# Editing a nanobody against a bacterial transcriptional regulator

The target is a bacterial transcriptional regulator, or possibly one domain of it.

Target sequence: MPRATVILREKVIDEEGNIVELTIWRVPVTSRAAEGVRYRLAFVRAGETTPAVLYDNHHPKGPHRHIEGVEEPYPFRGVDKLLVDFQADMRRIKGAGR

Starting nanobody (VHH) sequence: QVQLQESGGGLVQAGGSLTLSCAVSGLNNFFIAEGWFRQAPGKEREFVAAIKDLLDATYYTDSVKGRFTISRDNAKNTVFLQMNSLKPEDTAVYYCAAEKLTGSGSVTDEDDYEYWGQGTQVTVSS

The predicted pose of the binder on its target:
């Protein structure tokens, strides 16, 4: 049985205490894991526990993203696009000063 | 495809300042880090500074700490190296480099950087 392997595991905390946590695993492609990856990308503001930005494909309804608590489907278009999209949302939300 | 273009090199007197720029072109690419390396005549290329794309974490080799500052303008996809209090031993060709997802985690290892600029000469006269 093929094993899951890590593509990316990063955690960064800035001087304000904001946290970015990224985990991406390569997993066997199956009918339940058609993307061939499992990921969770989270941005949490300093002092908070709920992510202001969350990208997660372990969700019961399939790949989703959450922006300030608003959930929507997120079509997977590769790891590079996933990271670009997450970074853009994180920078926008962090820059808004919330 | 990804291309890196350095600018801002030149001749400067010791104690002076210089700002290097690295324009990054290419469609929708995520990088773990962008960095600066330098190579003095007759020496091996060495790490100078790096910035991680996530939350802009910065890293410096010991000999430049307090004198050099790396930063990024995300709107322009441009990385900067502000070099202050320059010394003759800072004379080198400075290279911009970018690290894609490789899994090594090191920002100081040049072997983890996939993309490189052509280099810009910095000369510090005494």
């Amino acid at each position: 049985m093929p094993r899951a392997t890590v593509i990316l595991r990063e955690k960064v905390i800035d001087e304000e205490g904001n946290i970015v946590e990224l985990t991406i695993w390569r997993v066997p492609v199956t009918s339940r894991a058609a993307e061939g990856v499992r990921y969770r990308l989270a941005f949490v503001r300093a002092g908070e526990t709920t992510p202001a930005v969350l990208y997660d494909n372990h969700h019961p309804k399939g790949p989703h993203r959450h922006i300030e608590g608003v959930e929507e489907p997120y079509p997977f278009r590769g790891v590079d696009k996933l990271l670009v999209d997450f970074q853009a949302d994180m920078r926008r939300i962090k820059g808004a000063g919330r | 495809q990804v291309q890196l273009q350095e600018s801002g090199g030149g001749l400067v007197q010791a104690g002076g300042s210089l700002t290097l720029s690295c324009a990054v072109s290419g469609l929708n690419n995520f990088f773990i880090a962008e960095g600066w390396f330098r190579q003095a005549p007759g020496k091996e290329r060495e790490f100078v500074a790096a910035i991680k794309d996530l939350l802009d974490a910065t890293y410096y080799t010991d000999s430049v700490k307090g004198r050099f500052t790396i930063s990024r303008d995300n709107a322009k996809n441009t990385v900067f190296l502000q070099m202050n209090s320059l010394k003759p031993e800072d004379t080198a060709v400075y290279y911009c480099a970018a690290e894609k997802l490789t899994g090594s985690g090191s920002v100081t290892d040049e072997d983890d950087y996939e993309y490189w600029g052509q280099g810009t000469q910095v000369t510090v006269s005494s």

The site combines target strands, which carry L8, E10, V12 and V20, with a helical surface running from V79 to K94. Numbering is sequential along each chain and follows no antibody scheme. Every structure here is computed, and every gain, loss or unchanged result is an estimate rather than a measurement. Each design is made from the running best, initially the starting nanobody, and compared with it.

## G to E at position 103

Binder G103, in CDR3, has no steady contact with the target. Glutamate here is predicted to be harmless. It rests against target V6, apparently to little benefit, and is not carried forward.

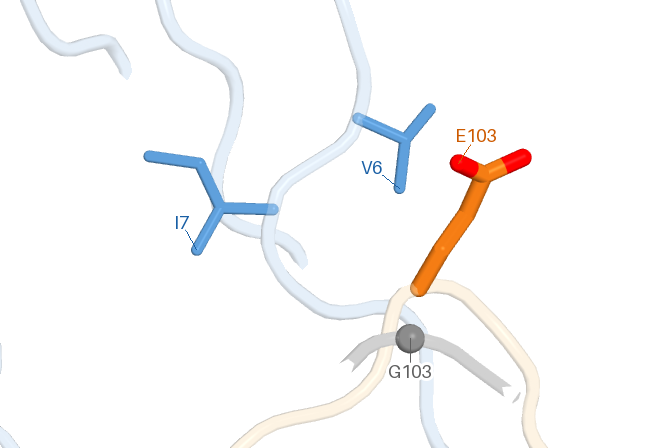
G to E at position 103 near target V6 and I7, with the old residue gray, the new one orange and target residues blue. Each close-up shows one of several predicted models, with close polar atoms joined by dashes; some don't hold up in repeat predictions, and the text doesn't count them.

## D to Q at position 53

In CDR2, binder D53 forms backbone hydrogen bonds with target Q87 and R91. The glutamine design ranks about level, so aspartate stays. Q53 hydrogen-bonds to the same two residues, which may explain the tolerance.

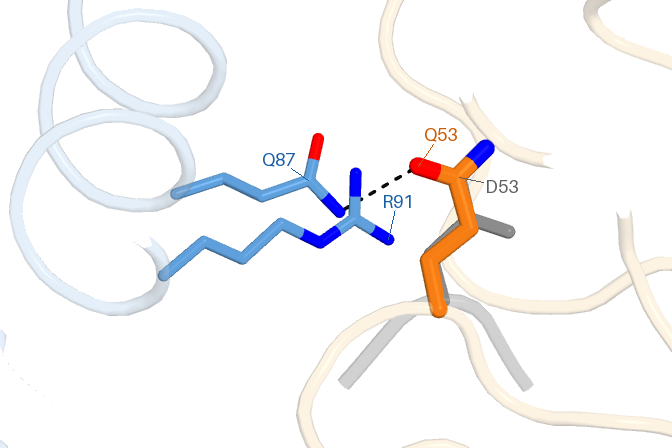
D to Q at position 53, with target Q87 and R91.

## L to Y at position 55

Binder L55, also in CDR2, sits among target V12, D14, V20 and K94. Tyrosine is expected to reduce affinity and is dropped. No reliable pose emerges, so a poor fit of the larger ring is only an inference.

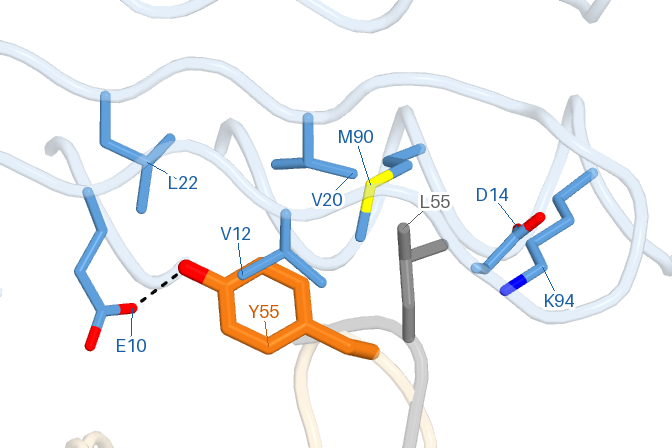
L to Y at position 55, with target V12, D14, V20 and K94.

## D to E at position 53 and L to K at position 55

This design lengthens binder D53, the partner of target Q87 and R91, and puts a positive charge where L55 meets target V12 and V20. The predicted effect is strongly negative, and neither edit is kept. The binder cannot be placed with confidence. Burying lysine among valines is plausibly costly, but the two effects cannot be separated.

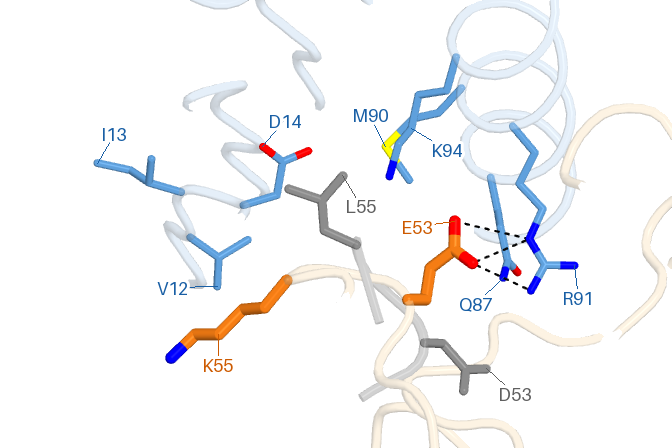
D to E at position 53 and L to K at position 55, with target V12, Q87, R91 and K94.

## N to F at position 28 and L to D at position 54

Binder N28, in CDR1, grazes target V84, while L54, in CDR2, lies against target V20 and L22. The design ranks far lower and is discarded. Its pose is uncertain. Aspartate probably suits that nonpolar patch poorly, although the phenylalanine may also contribute.

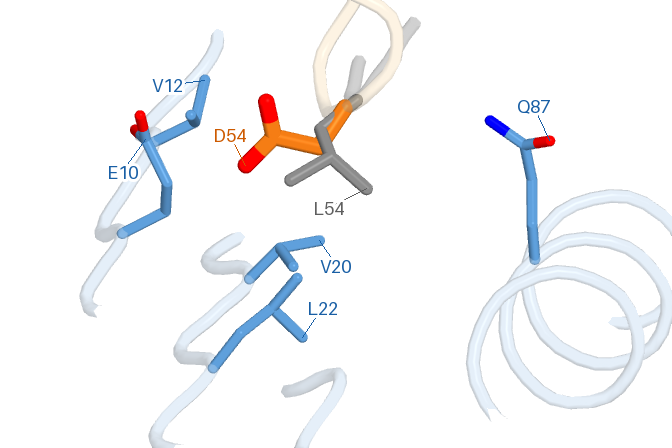
L to D at position 54, laid onto the earlier design's pose, with target V20 and L22.

## T to G at position 102 and G to E at position 103

Neither of these binder CDR3 residues touches the target consistently. Together the edits are expected to enhance affinity, and the design becomes the running best.

G102 forms backbone-to-backbone hydrogen bonds with target I7 and R9, while E103 contacts V6 and makes a salt bridge with R9. Elsewhere, binder I32, L54 and L55 gain contacts with target L8, M90 and N18, respectively. Because E103 alone is neutral, the gain appears to need G102, by itself or together with the glutamate. Glycine's flexibility may let the loop align with the target strand.

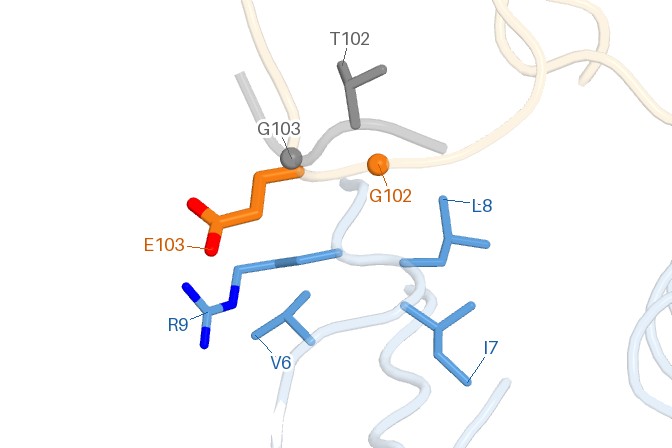
T to G at position 102 and G to E at position 103 beside target V6 to R9, with the old binder laid onto the new pose.

## N to V at position 29

Binder N29, in CDR1, has no regular target partner. Valine is expected neither to help nor to hurt, and is not retained. It only brushes target D80, probably burying little surface, while binder L101 loses contact with target L8.

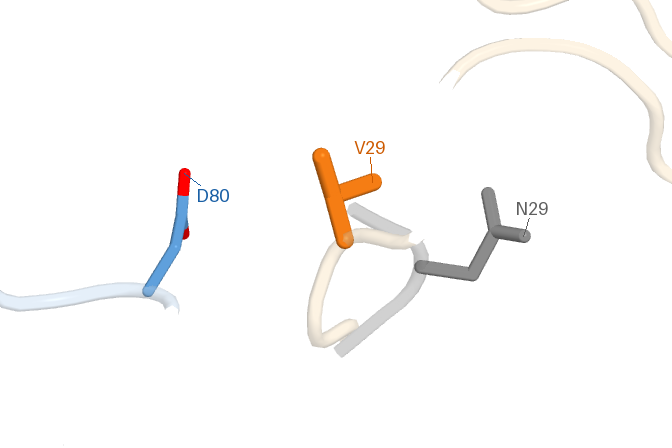
N to V at position 29, with target D80.

## A to V at position 57

The methyl group of binder A57, in CDR2, just reaches target V12. Valine is predicted to be helpful and joins the running best. It packs against target V12 and D14, although binder N74 loses its packing with target R91. The branched side chain likely fills space that alanine leaves open.

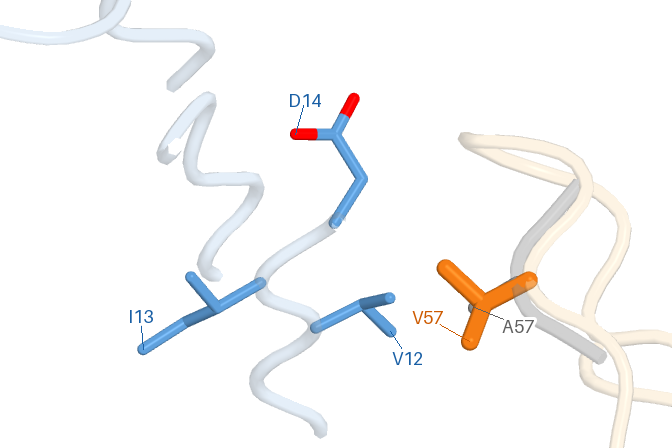
A to V at position 57, with target V12, I13 and D14.

## K to H at position 100

Binder K100, in CDR3, forms a salt bridge with target D80. The histidine design ranks higher and becomes the running best. H100 reaches the same aspartate through a hydrogen bond. A shorter, less flexible side chain may cost less to hold in place, but the contacts alone do not explain the gain.

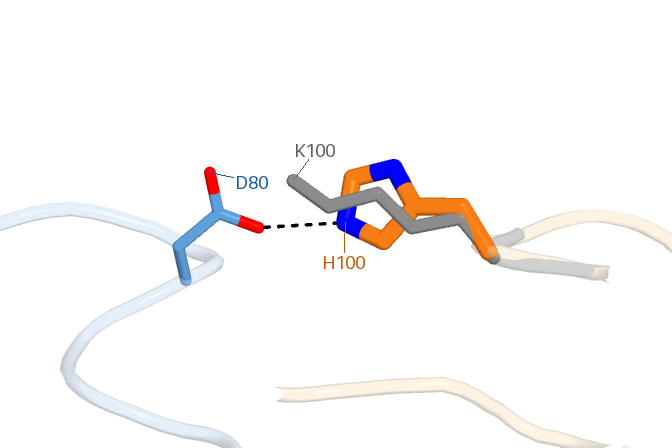
K to H at position 100, with target D80.

## N to T at position 28

In the running best, binder N28 lightly touches target D80. The predicted effect of threonine is neutral, and asparagine stays. The contact remains marginal, suggesting that neither small polar residue contributes much.

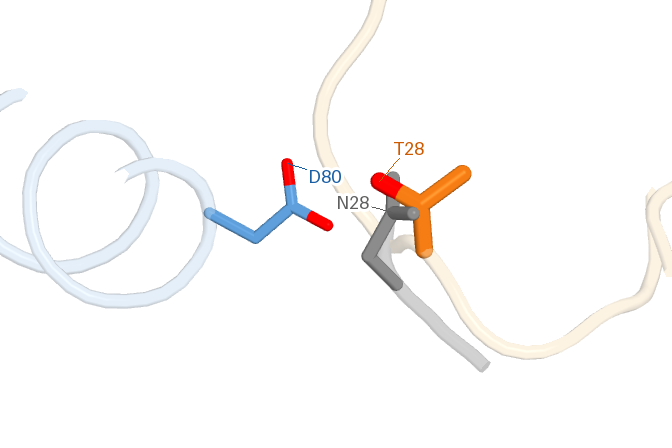
N to T at position 28, with target D80.

## L to R at position 101 and S to D at position 104

In CDR3, binder L101 lies against target I7 and L8. Binder S104 pairs its backbone with that of target R9, and both touches and hydrogen-bonds to E10. The edits are expected to hurt and are not kept.

R101 retains I7 and gains a salt bridge with target D80, but loses L8. D104 keeps the backbone bond while placing a negative charge beside E10. Lost packing, charge repulsion or both could outweigh the new salt bridge.

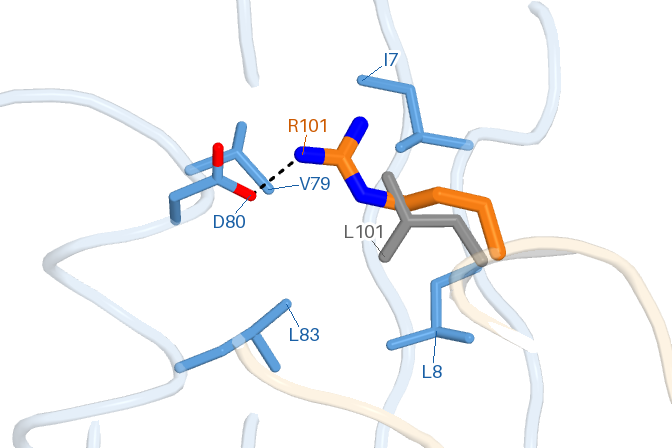
L to R at position 101, with target I7, L8 and D80.

## K to L at position 52

Binder K52, in CDR2, makes a salt bridge with target E10 and leans on V12. Leucine is expected to reduce affinity sharply, so lysine remains. The design yields no dependable pose. Leucine cannot pair with E10, and losing that charge partner is the likely cause.

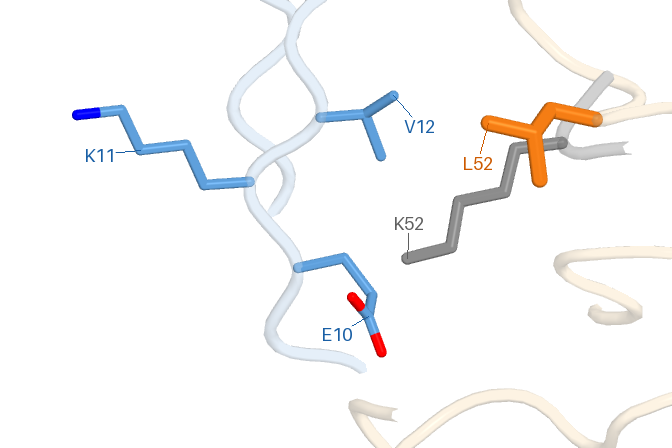
K to L at position 52, with target E10, K11 and V12.

## L to F at position 55

Binder L55 is by now surrounded by target V12, I13, D14, N18, I19, V20, F43 and K94. The phenylalanine design ranks lower and is set aside. The ring keeps all these neighbours and adds M90, and binder L54 gains target V12, but binder V57 loses target D14. As with tyrosine, a bulky flat ring may fit less well, even though it touches more of the target.

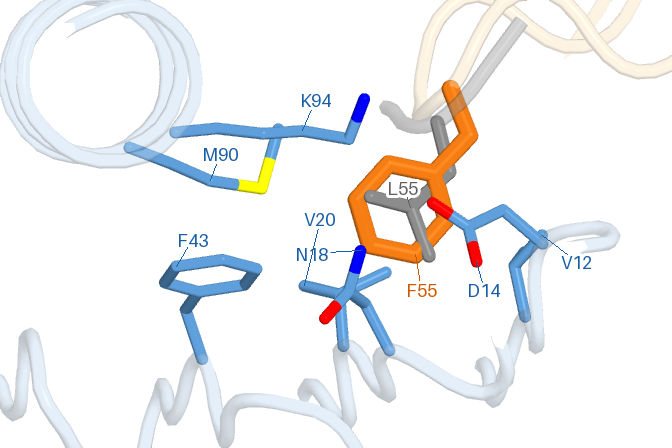
L to F at position 55, with target V12, V20, F43 and M90.

## D to G at position 53

Binder D53 now has a backbone hydrogen bond with target R91. Glycine is predicted to be harmful and is not adopted. It makes no lasting contact, and binder I32 and L101 lose their packing with target E10 and I7, respectively. Since glutamine is tolerated earlier, a loosened loop is a likelier cause than the missing charge.

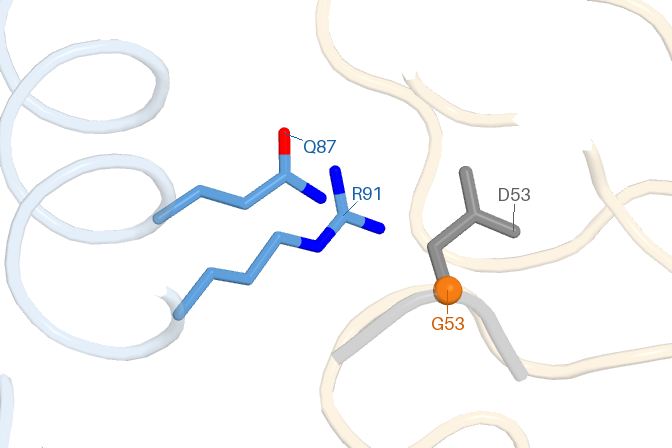
D to G at position 53, with target Q87 and R91.

## V to A at position 57

This edit restores the starting residue where binder V57 contacts target V12 and D14. The predicted effect is negative, so valine stays. Alanine merely skims V12, again suggesting that the extra nonpolar bulk is useful.

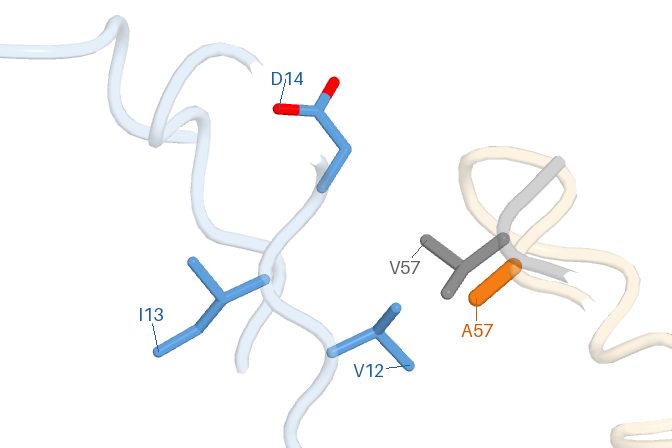
V to A at position 57, with target V12, I13 and D14.

## L to H at position 55

Histidine replaces binder L55 in the pocket that includes target V12, V20 and F43. The design ranks far lower, leaving the running best unchanged. H55 retains only V12 and V20, and binder L54 loses V20. Binder D53 gains a backbone hydrogen bond with target Q87, and binder D56 a salt bridge with target R91. These apparently cannot offset a polar ring in a largely nonpolar pocket.

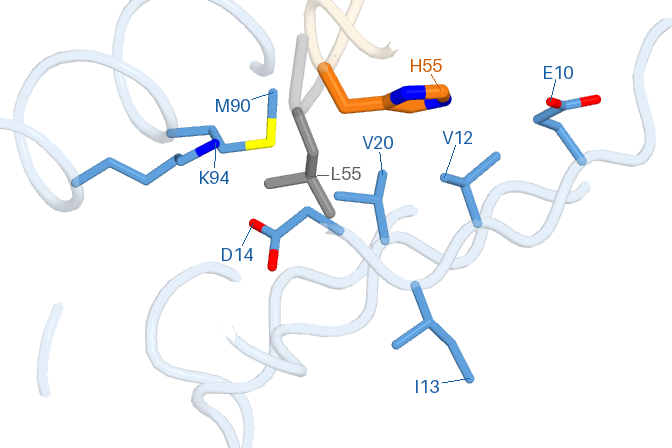
L to H at position 55, with target V12, D14, V20 and K94.

## F to Y at position 30

Binder F30, in CDR1, rests on L83 and Q87 of the target's helical surface. Tyrosine is expected to reduce affinity and is not kept. It holds L83 but loses Q87, perhaps because the ring shifts to accommodate its hydroxyl group.

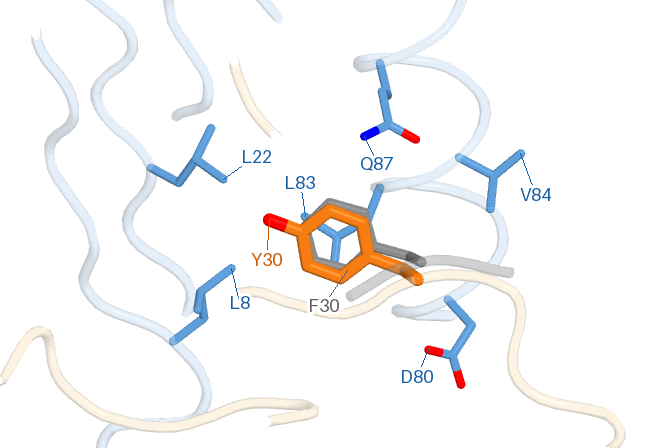
F to Y at position 30, with target L8, L83 and Q87.

## The final design and what the target favors

The overall best design carries A to V at position 57, K to H at position 100, T to G at position 102 and G to E at position 103. It ranks far higher than the starting nanobody, and its interface is predicted with confidence.

Final sequence: QVQLQESGGGLVQAGGSLTLSCAVSGLNNFFIAEGWFRQAPGKEREFVAAIKDLLDVTYYTDSVKGRFTISRDNAKNTVFLQMNSLKPEDTAVYYCAAEHLGESGSVTDEDDYEYWGQGTQVTVSS

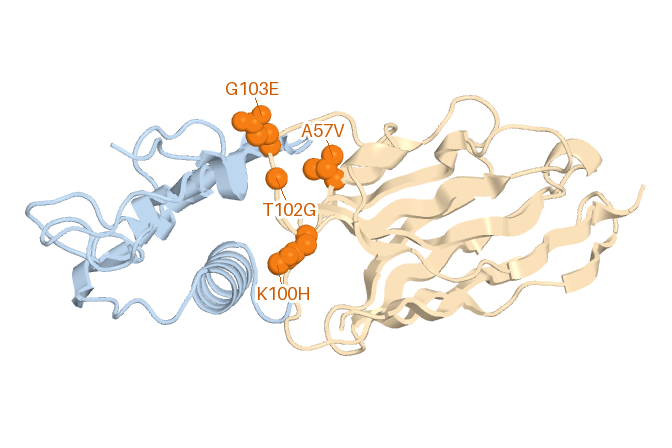
The final complex, with the target pale blue, the binder pale orange and side chains that differ from the start as orange spheres.

The predictions favor an aliphatic cluster in CDR2, with binder L54, L55 and V57 covering the surface around target V12, V20 and L22. Leucine outranks every alternative tried at 55, and valine outranks alanine at 57. Beside this cluster, they favor lysine at 52 to pair with target E10, aspartate or glutamine at 53, and phenylalanine at 30 against target L83 and Q87.

In CDR3, the favored arrangement runs along the target strand. Binder G102 and S104 supply backbone hydrogen bonds, E103 pairs with target R9, and L101 covers target I7 and L8. Histidine at 100 is preferred to lysine opposite target D80.

The predictions argue against aromatic rings at binder position 55, leucine at 52, glycine at 53 and tyrosine at 30. Charges at 54, 55 and 101 and an acid at 104 also look unfavorable, though that evidence comes only from paired edits.